Antibody Fv variants against flagellar protein FliS

The target is flagellar protein FliS from Caulobacterales (residues written without a prefix): MTTTNARAFGAYAAARNLNQNPRDVLAAVHEELYRAIASAKSAHEAGALDQMCRHAARATQILMVLSTSLDFSSAGPDGAMLRRFYRSLLETITEASRRSIISPSYQKSLDLLQPFCKCLRGKE

Starting Fv (heavy chain H: and light chain L:, each numbered sequentially): VH: QVHLQQSGAELMKPGASVKISCKASGYKDWFHPDEWVKQRPGHGLEWIGDIDMKFGYLNYNENFKGKATFTADSSSNTAYMQLSSLTSEDSAVYYCARDILDIFFYFDYWGQGTLVTVSA VL: DIVMTQSPSSLTVTAGEKVTMSCKSSQSLLFSFIGFYLLTWYQQIPGQPPKLLIYWGSFRASGVPDRFTGSGSGTDFTLTINSVQAEDLAVYYCQNPFYDGQTFGAGTKLELK

Backbone model:
């Protein structure tokens, strides 16, 4: 791991310094992603487009961090699937936020993130 | 809101070809392929393959190479599957389906099915 | 290819009974980085297209009644209907979604007495 990747693992390093489980940190990140997408959907439904844009930007920021900070190559086939998942979500939220109608893709994204949140916490 | 409308039933003779259409309406995510599935009467489901309308990528189940050919018209949101050299084994209901996030290959939306009957 | 084996091939039950059916895969369906299973269940009512029922082992699709429960791990998966209703008469298929060949189980047909 080079010093250039140190920022990408900052949340992981902070969790270790605080004796936090790395999976719990990752779960919290996915929960924040879930909340950002849910808030973007709700703001879009309410016609609050400035709020929708802020929440969508937060969601895409989290997705970009996940896409760049995780070592997908060391996870084998699971890593490739996970990279595709985050890339697909990023494209989906970006496209949904650009439309005047409420995309069904908001809810689909939330439905797919729910297993991530549950399983990273070890409750499934 | 998302709807997949397939073309109507076809009665065909052995050796002929048939082309089935699948038109998507409602909200559509162009980043996901249209999937095709075969179901013979009294049999289960068999994946035929898919086409990505936006990028033109094609994937065929090995058992259907040479039998099925996929095309698409992205301007009309319509995917097509052509079945060639029809035999009685090709008599089935054919479904188009979509995975809205092309990640885990489960199908959120299904067309109503197109019955193809091949008889001598 | 991953082989999906469903059992039994058919079930006959009385309305209100609890039903379980099995799906076994020839390889583990674990998405180990996150910890869920890439197994999907479909319901097909006669004369209708398949309908998504359970995704990723245990998660109900939108609009699916809570009497439907998916469970299992590794290679062994179960679909449970806690109190069968008349509208549950269907064939139930499990699906392996892995990229090198999507495969379906042969199905379990549910009938009422």
């Amino acid at each position: 791991m080079t010093t250039t990747n140190a920022r990408a693992f900052g949340a992981y390093a902070a969790a270790r310094n605080l004796n936090q489980n790395p999976r719990d940190v990752l779960a919290a990140v996915h929960e924040e992603l879930y909340r950002a997408i849910a808030s973007a959907k709700s703001a879009h439904e309410a016609g609050a487009l400035d709020q929708m844009c802020r929440h969508a930007a937060r969601a895409t920021q989290i997705l970009m961090v996940l896409s760049t900070s995780l070592d997908f190559s060391s996870a084998g086939p699971d890593g490739a699937m996970l990279r595709r998942f985050y890339r697909s979500l990023l494209e989906t939220i970006t496209e949904a936020s650009r439309r005047s109608i409420i995309s069904p893709s908001y809810q689909k994204s939330l439905d797919l993130l729910q297993p991530f949140c549950k399983c990273l916490r070890g409750k499934e | 809101q998302v709807h997949l409308q397939q073309s109507g039933a076809e009665l065909m003779k052995p050796g002929a070809s048939v082309k089935i259409s699948c038109k998507a309406s409602g909200y559509k995510d162009w980043f996901h392929p249209d999937e095709w599935v075969k179901q013979r009467p009294g049999h289960g489901l068999e994946w035929i393959g898919d086409i990505d309308m936006k990028f033109g990528y094609l994937n065929y189940n090995e058992n259907f190479k040479g039998k099925a050919t996929f095309t698409a018209d992205s301007s009309s949101n319509t995917a097509y599957m052509q079945l060639s050299s029809l035999t009685s084994e090709d008599s089935a209901v054919y479904y188009c389906a979509r995975d809205i996030l092309d990640i885990f290959f489960y199908f959120d939306y299904w067309g109503q099915g197109t019955l193809v009957t091949v008889s001598a | 290819d991953i082989v999906m084996t469903q059992s039994p091939s058919s079930l006959t039950v009385t309305a209100g009974e609890k039903v379980t059916m099995s799906c076994k895969s020839s390889q583990s369906l674990l998405f180990s980085f996150i910890g869920f299973y890439l197994l999907t269940w479909y319901q097909q009512i006669p004369g209708q297209p398949p309908k998504l029922l359970i995704y990723w082992g245990s998660f109900r699709a939108s609009g699916v009644p809570d009497r439907f429960t998916g469970s299992g791990s590794g290679t062994d998966f179960t679909l449970t209907i806690n109190s069968v209703q008349a509208e549950d008469l269907a064939v139930y298929y499990c699906q392996n979604p892995f990229y090198d060949g999507q495969t379906f189980g042969a199905g379990t047909k549910l009938e009422l007495k």

All structures and binding outcomes here are computer predictions, not measurements.

The first variant carries L:S32->D in CDR-L1 and is expected to be a stronger binder than the starting design. Serine hydrogen-bonds to target D78 through both its side chain and its backbone, while aspartate keeps only the backbone bond. The contacts do not explain the gain, particularly as the mutation brings two acidic residues together. This variant becomes the current lead.

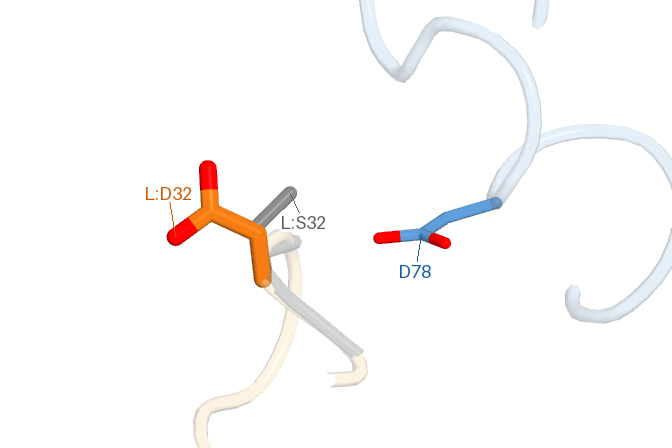
L:S32->D beside target D78, with the old side chain in gray, the new one in orange and the target in blue. Throughout, dashed lines are the polar contacts of just the one model drawn; a bond that most other predictions lack is treated as absent in the text.

Pairing H:Y27->W in CDR-H1 with H:L101->D in CDR-H3 gives a large predicted loss. In the current lead, H:Y27 rests against R99, S103 and P104, while H:L101 contacts T92 and K108 and makes a backbone hydrogen bond to S88. The variant cannot be placed reliably on the target. Burying a charge where leucine sat may be costly, and tryptophan may fit poorly, but the two effects cannot be separated. Neither mutation is kept.

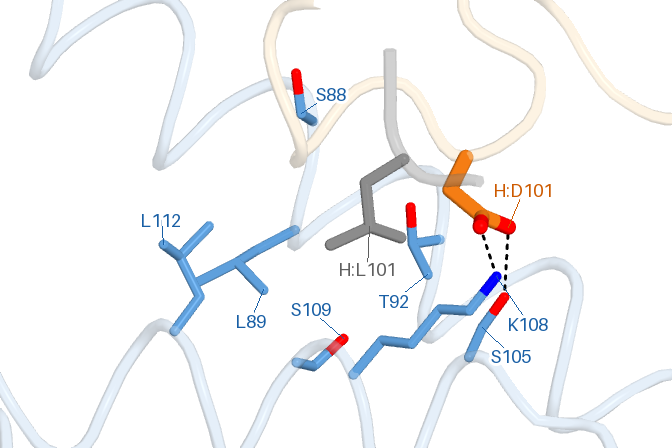
H:L101->D with target S88, L89, T92, S105, K108, S109 and L112.

With H:D108->E in CDR-H3, predicted binding is about the same. The longer glutamate preserves the salt bridge to target K108 but no longer packs against it. Elsewhere, H:K54 gains a salt bridge to E91, while the light chain loses some packing on D111 and K118. The negative charge plausibly matters more here than side-chain length. The current lead keeps its aspartate.

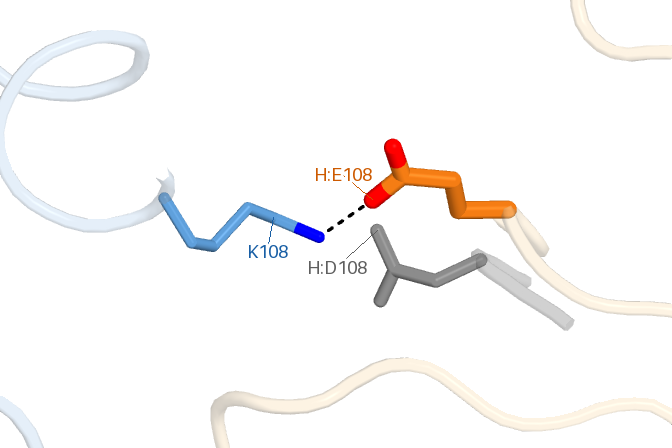
H:D108->E beside target K108.

H:W30->T in CDR-H1 and H:F105->Y in CDR-H3 together leave predicted binding essentially unchanged. Neither residue at H:30 has a stable contact with the target. H:F105 lies against the hydrophobic M81, F85 and L112, whereas the more polar tyrosine only grazes R84. The contacts do not show why losing that packing costs so little. The pair is not carried forward.

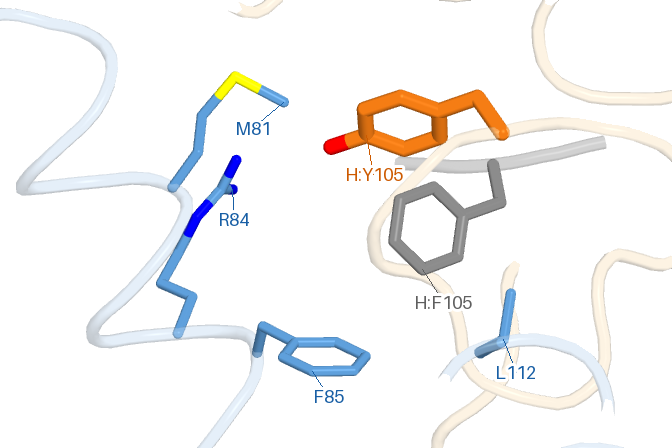
H:F105->Y with target M81, R84, F85 and L112.

H:F104->G, also in CDR-H3, brings a predicted gain. In the current lead the phenylalanine only brushes R84, and glycine makes no lasting contact, so no new interaction at this position accounts for the result. One possibility is that removing a bulky, little-used ring and freeing the backbone helps the neighboring loop residues settle. The mutation joins L:S32->D in the current lead.

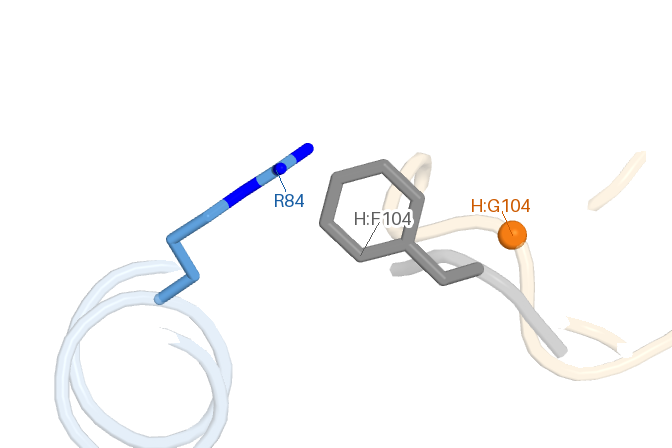
H:F104->G near target R84.

A variant with L:G35->Y in CDR-L1 and L:Y99->K in CDR-L3 is expected to be a much weaker binder. L:G35 has only glancing contact with C119 and E124, and the tyrosine that replaces it leans on R23. Nearby, the backbone hydrogen bonds from L:F33 to D78 and from L:I34 to R23 disappear. L:Y99 covers M81, but lysine finds no steady partner. A distorted CDR-L1, lost packing on the methionine, or both could be responsible. Both mutations are dropped.

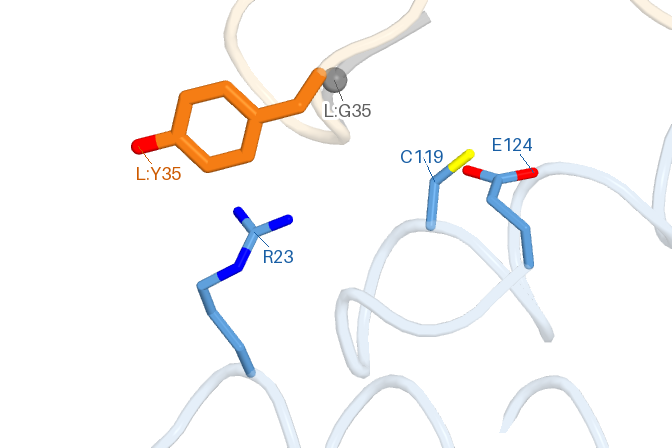
L:G35->Y with target R23, C119 and E124.

For H:L101->T in CDR-H3 combined with L:W56->R in CDR-L2, predicted binding is far weaker. No dependable bound arrangement emerges, so only the old contacts offer clues. Threonine has less nonpolar surface than leucine to lay against T92 and K108. Arginine puts a charge where tryptophan covers the hydrophobic patch of L112, P115 and F116. Either mutation could undermine the interface, and the current lead stays as it is.

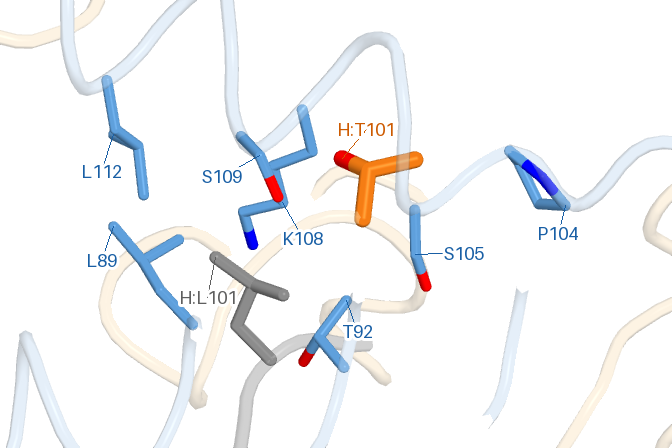
H:L101->T, laid onto the earlier design's pose, with target L89, T92, P104, S105, K108, S109 and L112.

L:F33->V in CDR-L1 makes no appreciable difference to predicted binding. Phenylalanine reaches L26, A75 and L82, with backbone hydrogen bonds to R23 and D78. The smaller valine gives these up and simply sits against D78. The position seems more tolerant than its contacts suggest, for reasons they do not reveal. The current lead retains L:F33.

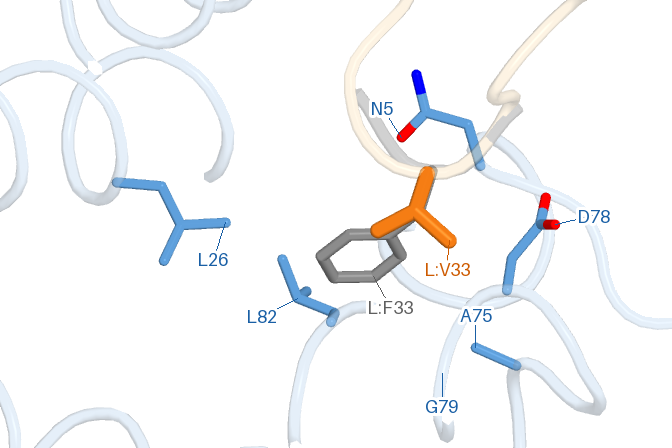
L:F33->V with target N5, L26, A75, D78, G79 and L82.

Combining H:L101->F in CDR-H3 with L:I34->V in CDR-L1 yields a predicted gain. At H:101, the ring keeps the contact with T92 and trades those with S88 and K108 for P104 and S105. Around it, backbone hydrogen bonds form from H:I100 to K108 and from H:D102 to S88, and H:K54 gains a salt bridge to E91. L:V34 keeps the backbone bond to R23 and the contact with F116 but no longer reaches L120.

A preference for a large nonpolar side chain at H:101 would fit this result and those with aspartate and threonine. However, each came with a second mutation, so the credit cannot be assigned. Both mutations enter the current lead.

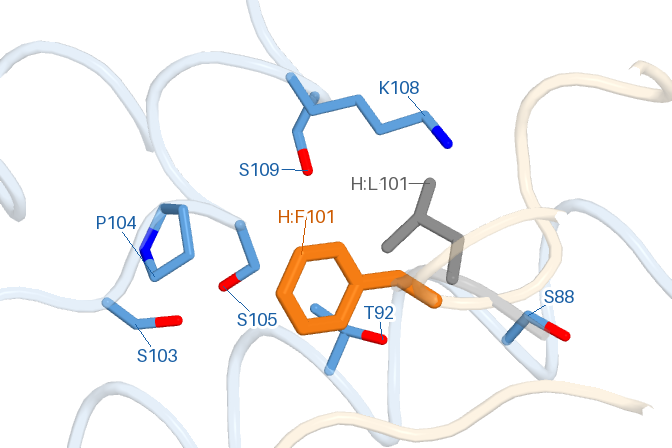
H:L101->F with target S88, T92, S103, P104, S105, K108 and S109.

With H:I100->Y in CDR-H3, the Fv is expected to be a weaker binder. Tyrosine still touches K108 but lacks the backbone hydrogen bond that isoleucine makes to it. The salt bridges from H:D99 to K108 and from H:D29 to R99 also go, and H:F101 shifts from P104 toward S88, K108 and L112. The larger side chain appears to push the loop out of line with its polar partners. H:I100 stays.

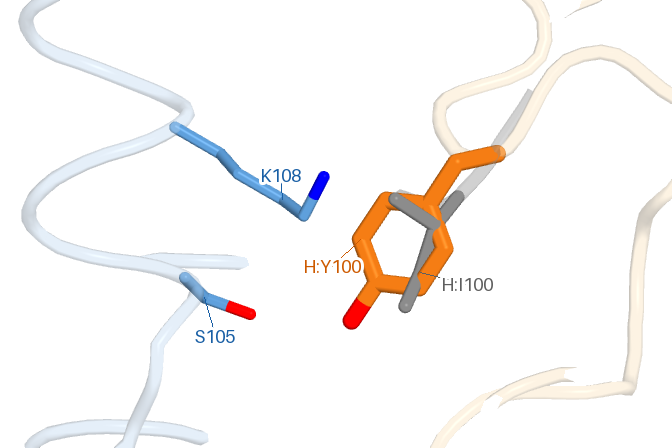
H:I100->Y with target S105 and K108.

H:I103->F, further along CDR-H3, results in a predicted loss. Isoleucine nestles between two helical stretches, touching F85, S88 and L89 on one and K108, S109 and L112 on the other. Phenylalanine instead lies against M81, R84 and F85, all on one side. The salt bridges to R99 and E91 are lost, as is the backbone bond from H:I100 to K108. The ring is probably too bulky for the groove that the branched side chain fills, and the mutation is not kept.

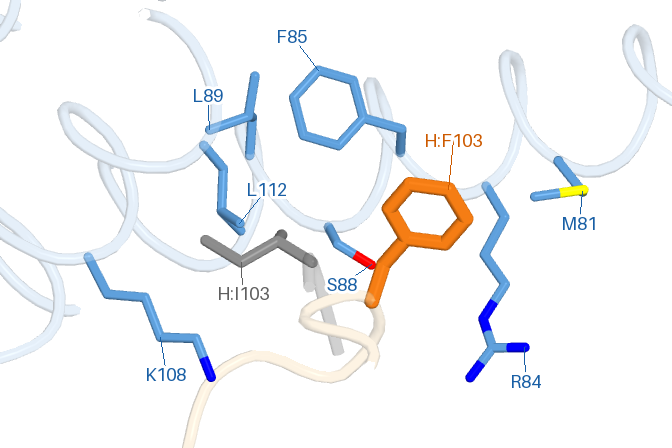
H:I103->F with target M81, R84, F85, S88, L89, K108 and L112.

When H:K54->R in CDR-H2 accompanies H:Y106->K in CDR-H3, predicted binding is much weaker. H:K54 forms a salt bridge with E91 and H:Y106 lies across K108 and L112, but neither replacement holds a contact with the target. Arginine thus keeps the charge without keeping the bridge. Lysine at H:106 removes an aromatic surface and may be repelled by target K108. The share of each mutation is unknown, and both are set aside.

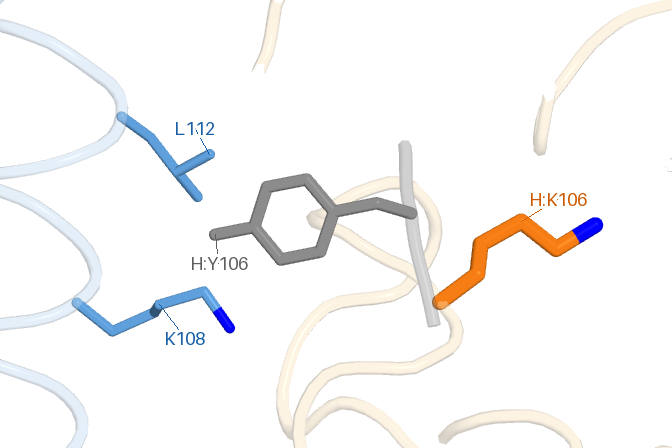
H:Y106->K with target K108 and L112.

The variant carrying L:F31->L in CDR-L1 and L:F98->Y in CDR-L3 is expected to be a stronger binder. Leucine contacts D78, M81 and L82 just as phenylalanine does. Tyrosine at L:98 stays on M81, adds packing on P77, and hydrogen-bonds to the backbone of both, while L:D32 loses a backbone bond to K123. The new hydroxyl is a plausible source of the gain, although neither mutation is tested alone. Both pass into the current lead.

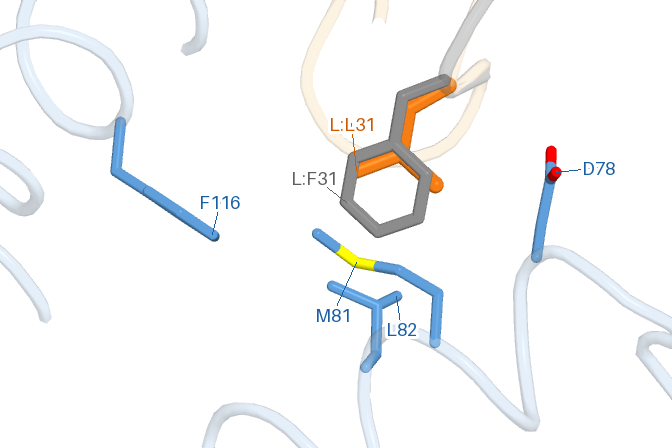
L:F31->L with target D78, M81, L82 and F116.

L:Y55->R, in the framework just before CDR-L2, produces a large predicted loss. Tyrosine hydrogen-bonds to the backbone of D111 and rests its ring on L112. With arginine, the model of the complex is too uncertain to supply contacts. A flexible, charged side chain probably cannot reproduce that combination of flat nonpolar surface and well-placed hydroxyl. L:Y55 is retained.

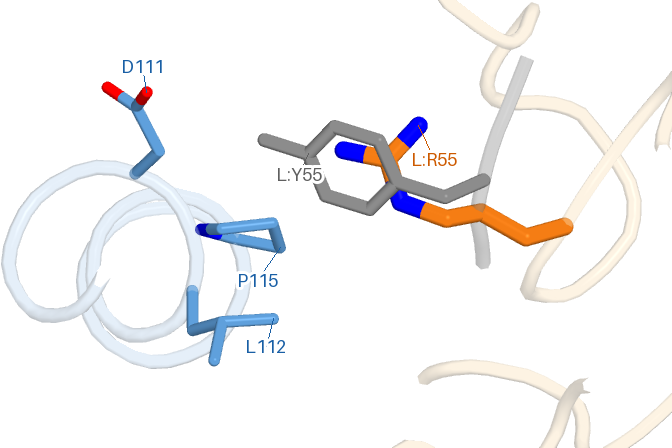
L:Y55->R with target D111, L112 and P115.

The best design overall carries H:L101->F, H:F104->G, L:F31->L, L:S32->D, L:I34->V and L:F98->Y. Its predicted binding is far stronger than that of the starting Fv, and its interface is modelled with confidence.

Final sequence: VH: QVHLQQSGAELMKPGASVKISCKASGYKDWFHPDEWVKQRPGHGLEWIGDIDMKFGYLNYNENFKGKATFTADSSSNTAYMQLSSLTSEDSAVYYCARDIFDIGFYFDYWGQGTLVTVSA VL: DIVMTQSPSSLTVTAGEKVTMSCKSSQSLLLDFVGFYLLTWYQQIPGQPPKLLIYWGSFRASGVPDRFTGSGSGTDFTLTINSVQAEDLAVYYCQNPYYDGQTFGAGTKLELK

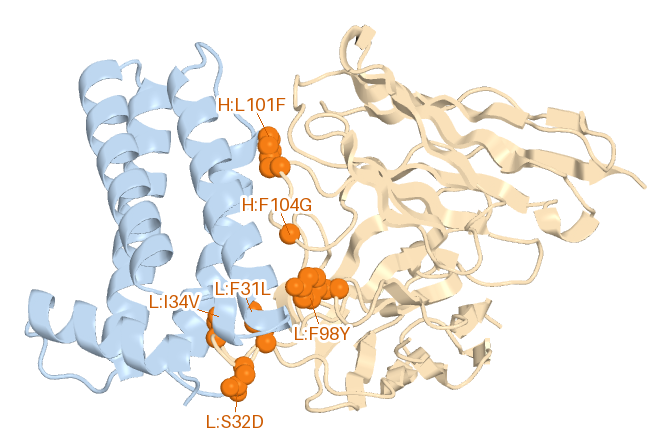
The whole final complex, with FliS in pale blue, the Fv in pale orange and the side chains that differ from the start as orange spheres.

The predictions favor a binder that covers the nonpolar faces of the FliS helices and adds polar bonds around them. In CDR-H3, this means isoleucine at H:103 for the groove lined by F85, L89 and L112, isoleucine at H:100 beside K108, and glycine over phenylalanine at H:104. Acidic residues at H:99 and H:108 pair with K108, and either aspartate or glutamate serves at H:108. Paired mutations suggest, less firmly, a large nonpolar residue at H:101 and keeping H:Y27, H:K54 and H:Y106.

On the light chain, the predictions favor tyrosine at L:55 against D111 and L112, probably with tryptophan at L:56 over L112, P115 and F116. Around P77 and M81 they point to a nonpolar L:31 and tyrosines at L:98 and L:99. CDR-L1 meets R23 and D78 through backbone hydrogen bonds, does better with aspartate than serine at L:32, and accepts smaller nonpolar residues at L:31, L:33 and L:34.

The clearest things to avoid, by these predictions, are aromatic rings in place of H:I100 or H:I103 and arginine at L:55. More broadly, every variant that swaps an aromatic or aliphatic contact residue for a charged one shows a large predicted loss, though only L:Y55->R tests such a swap by itself.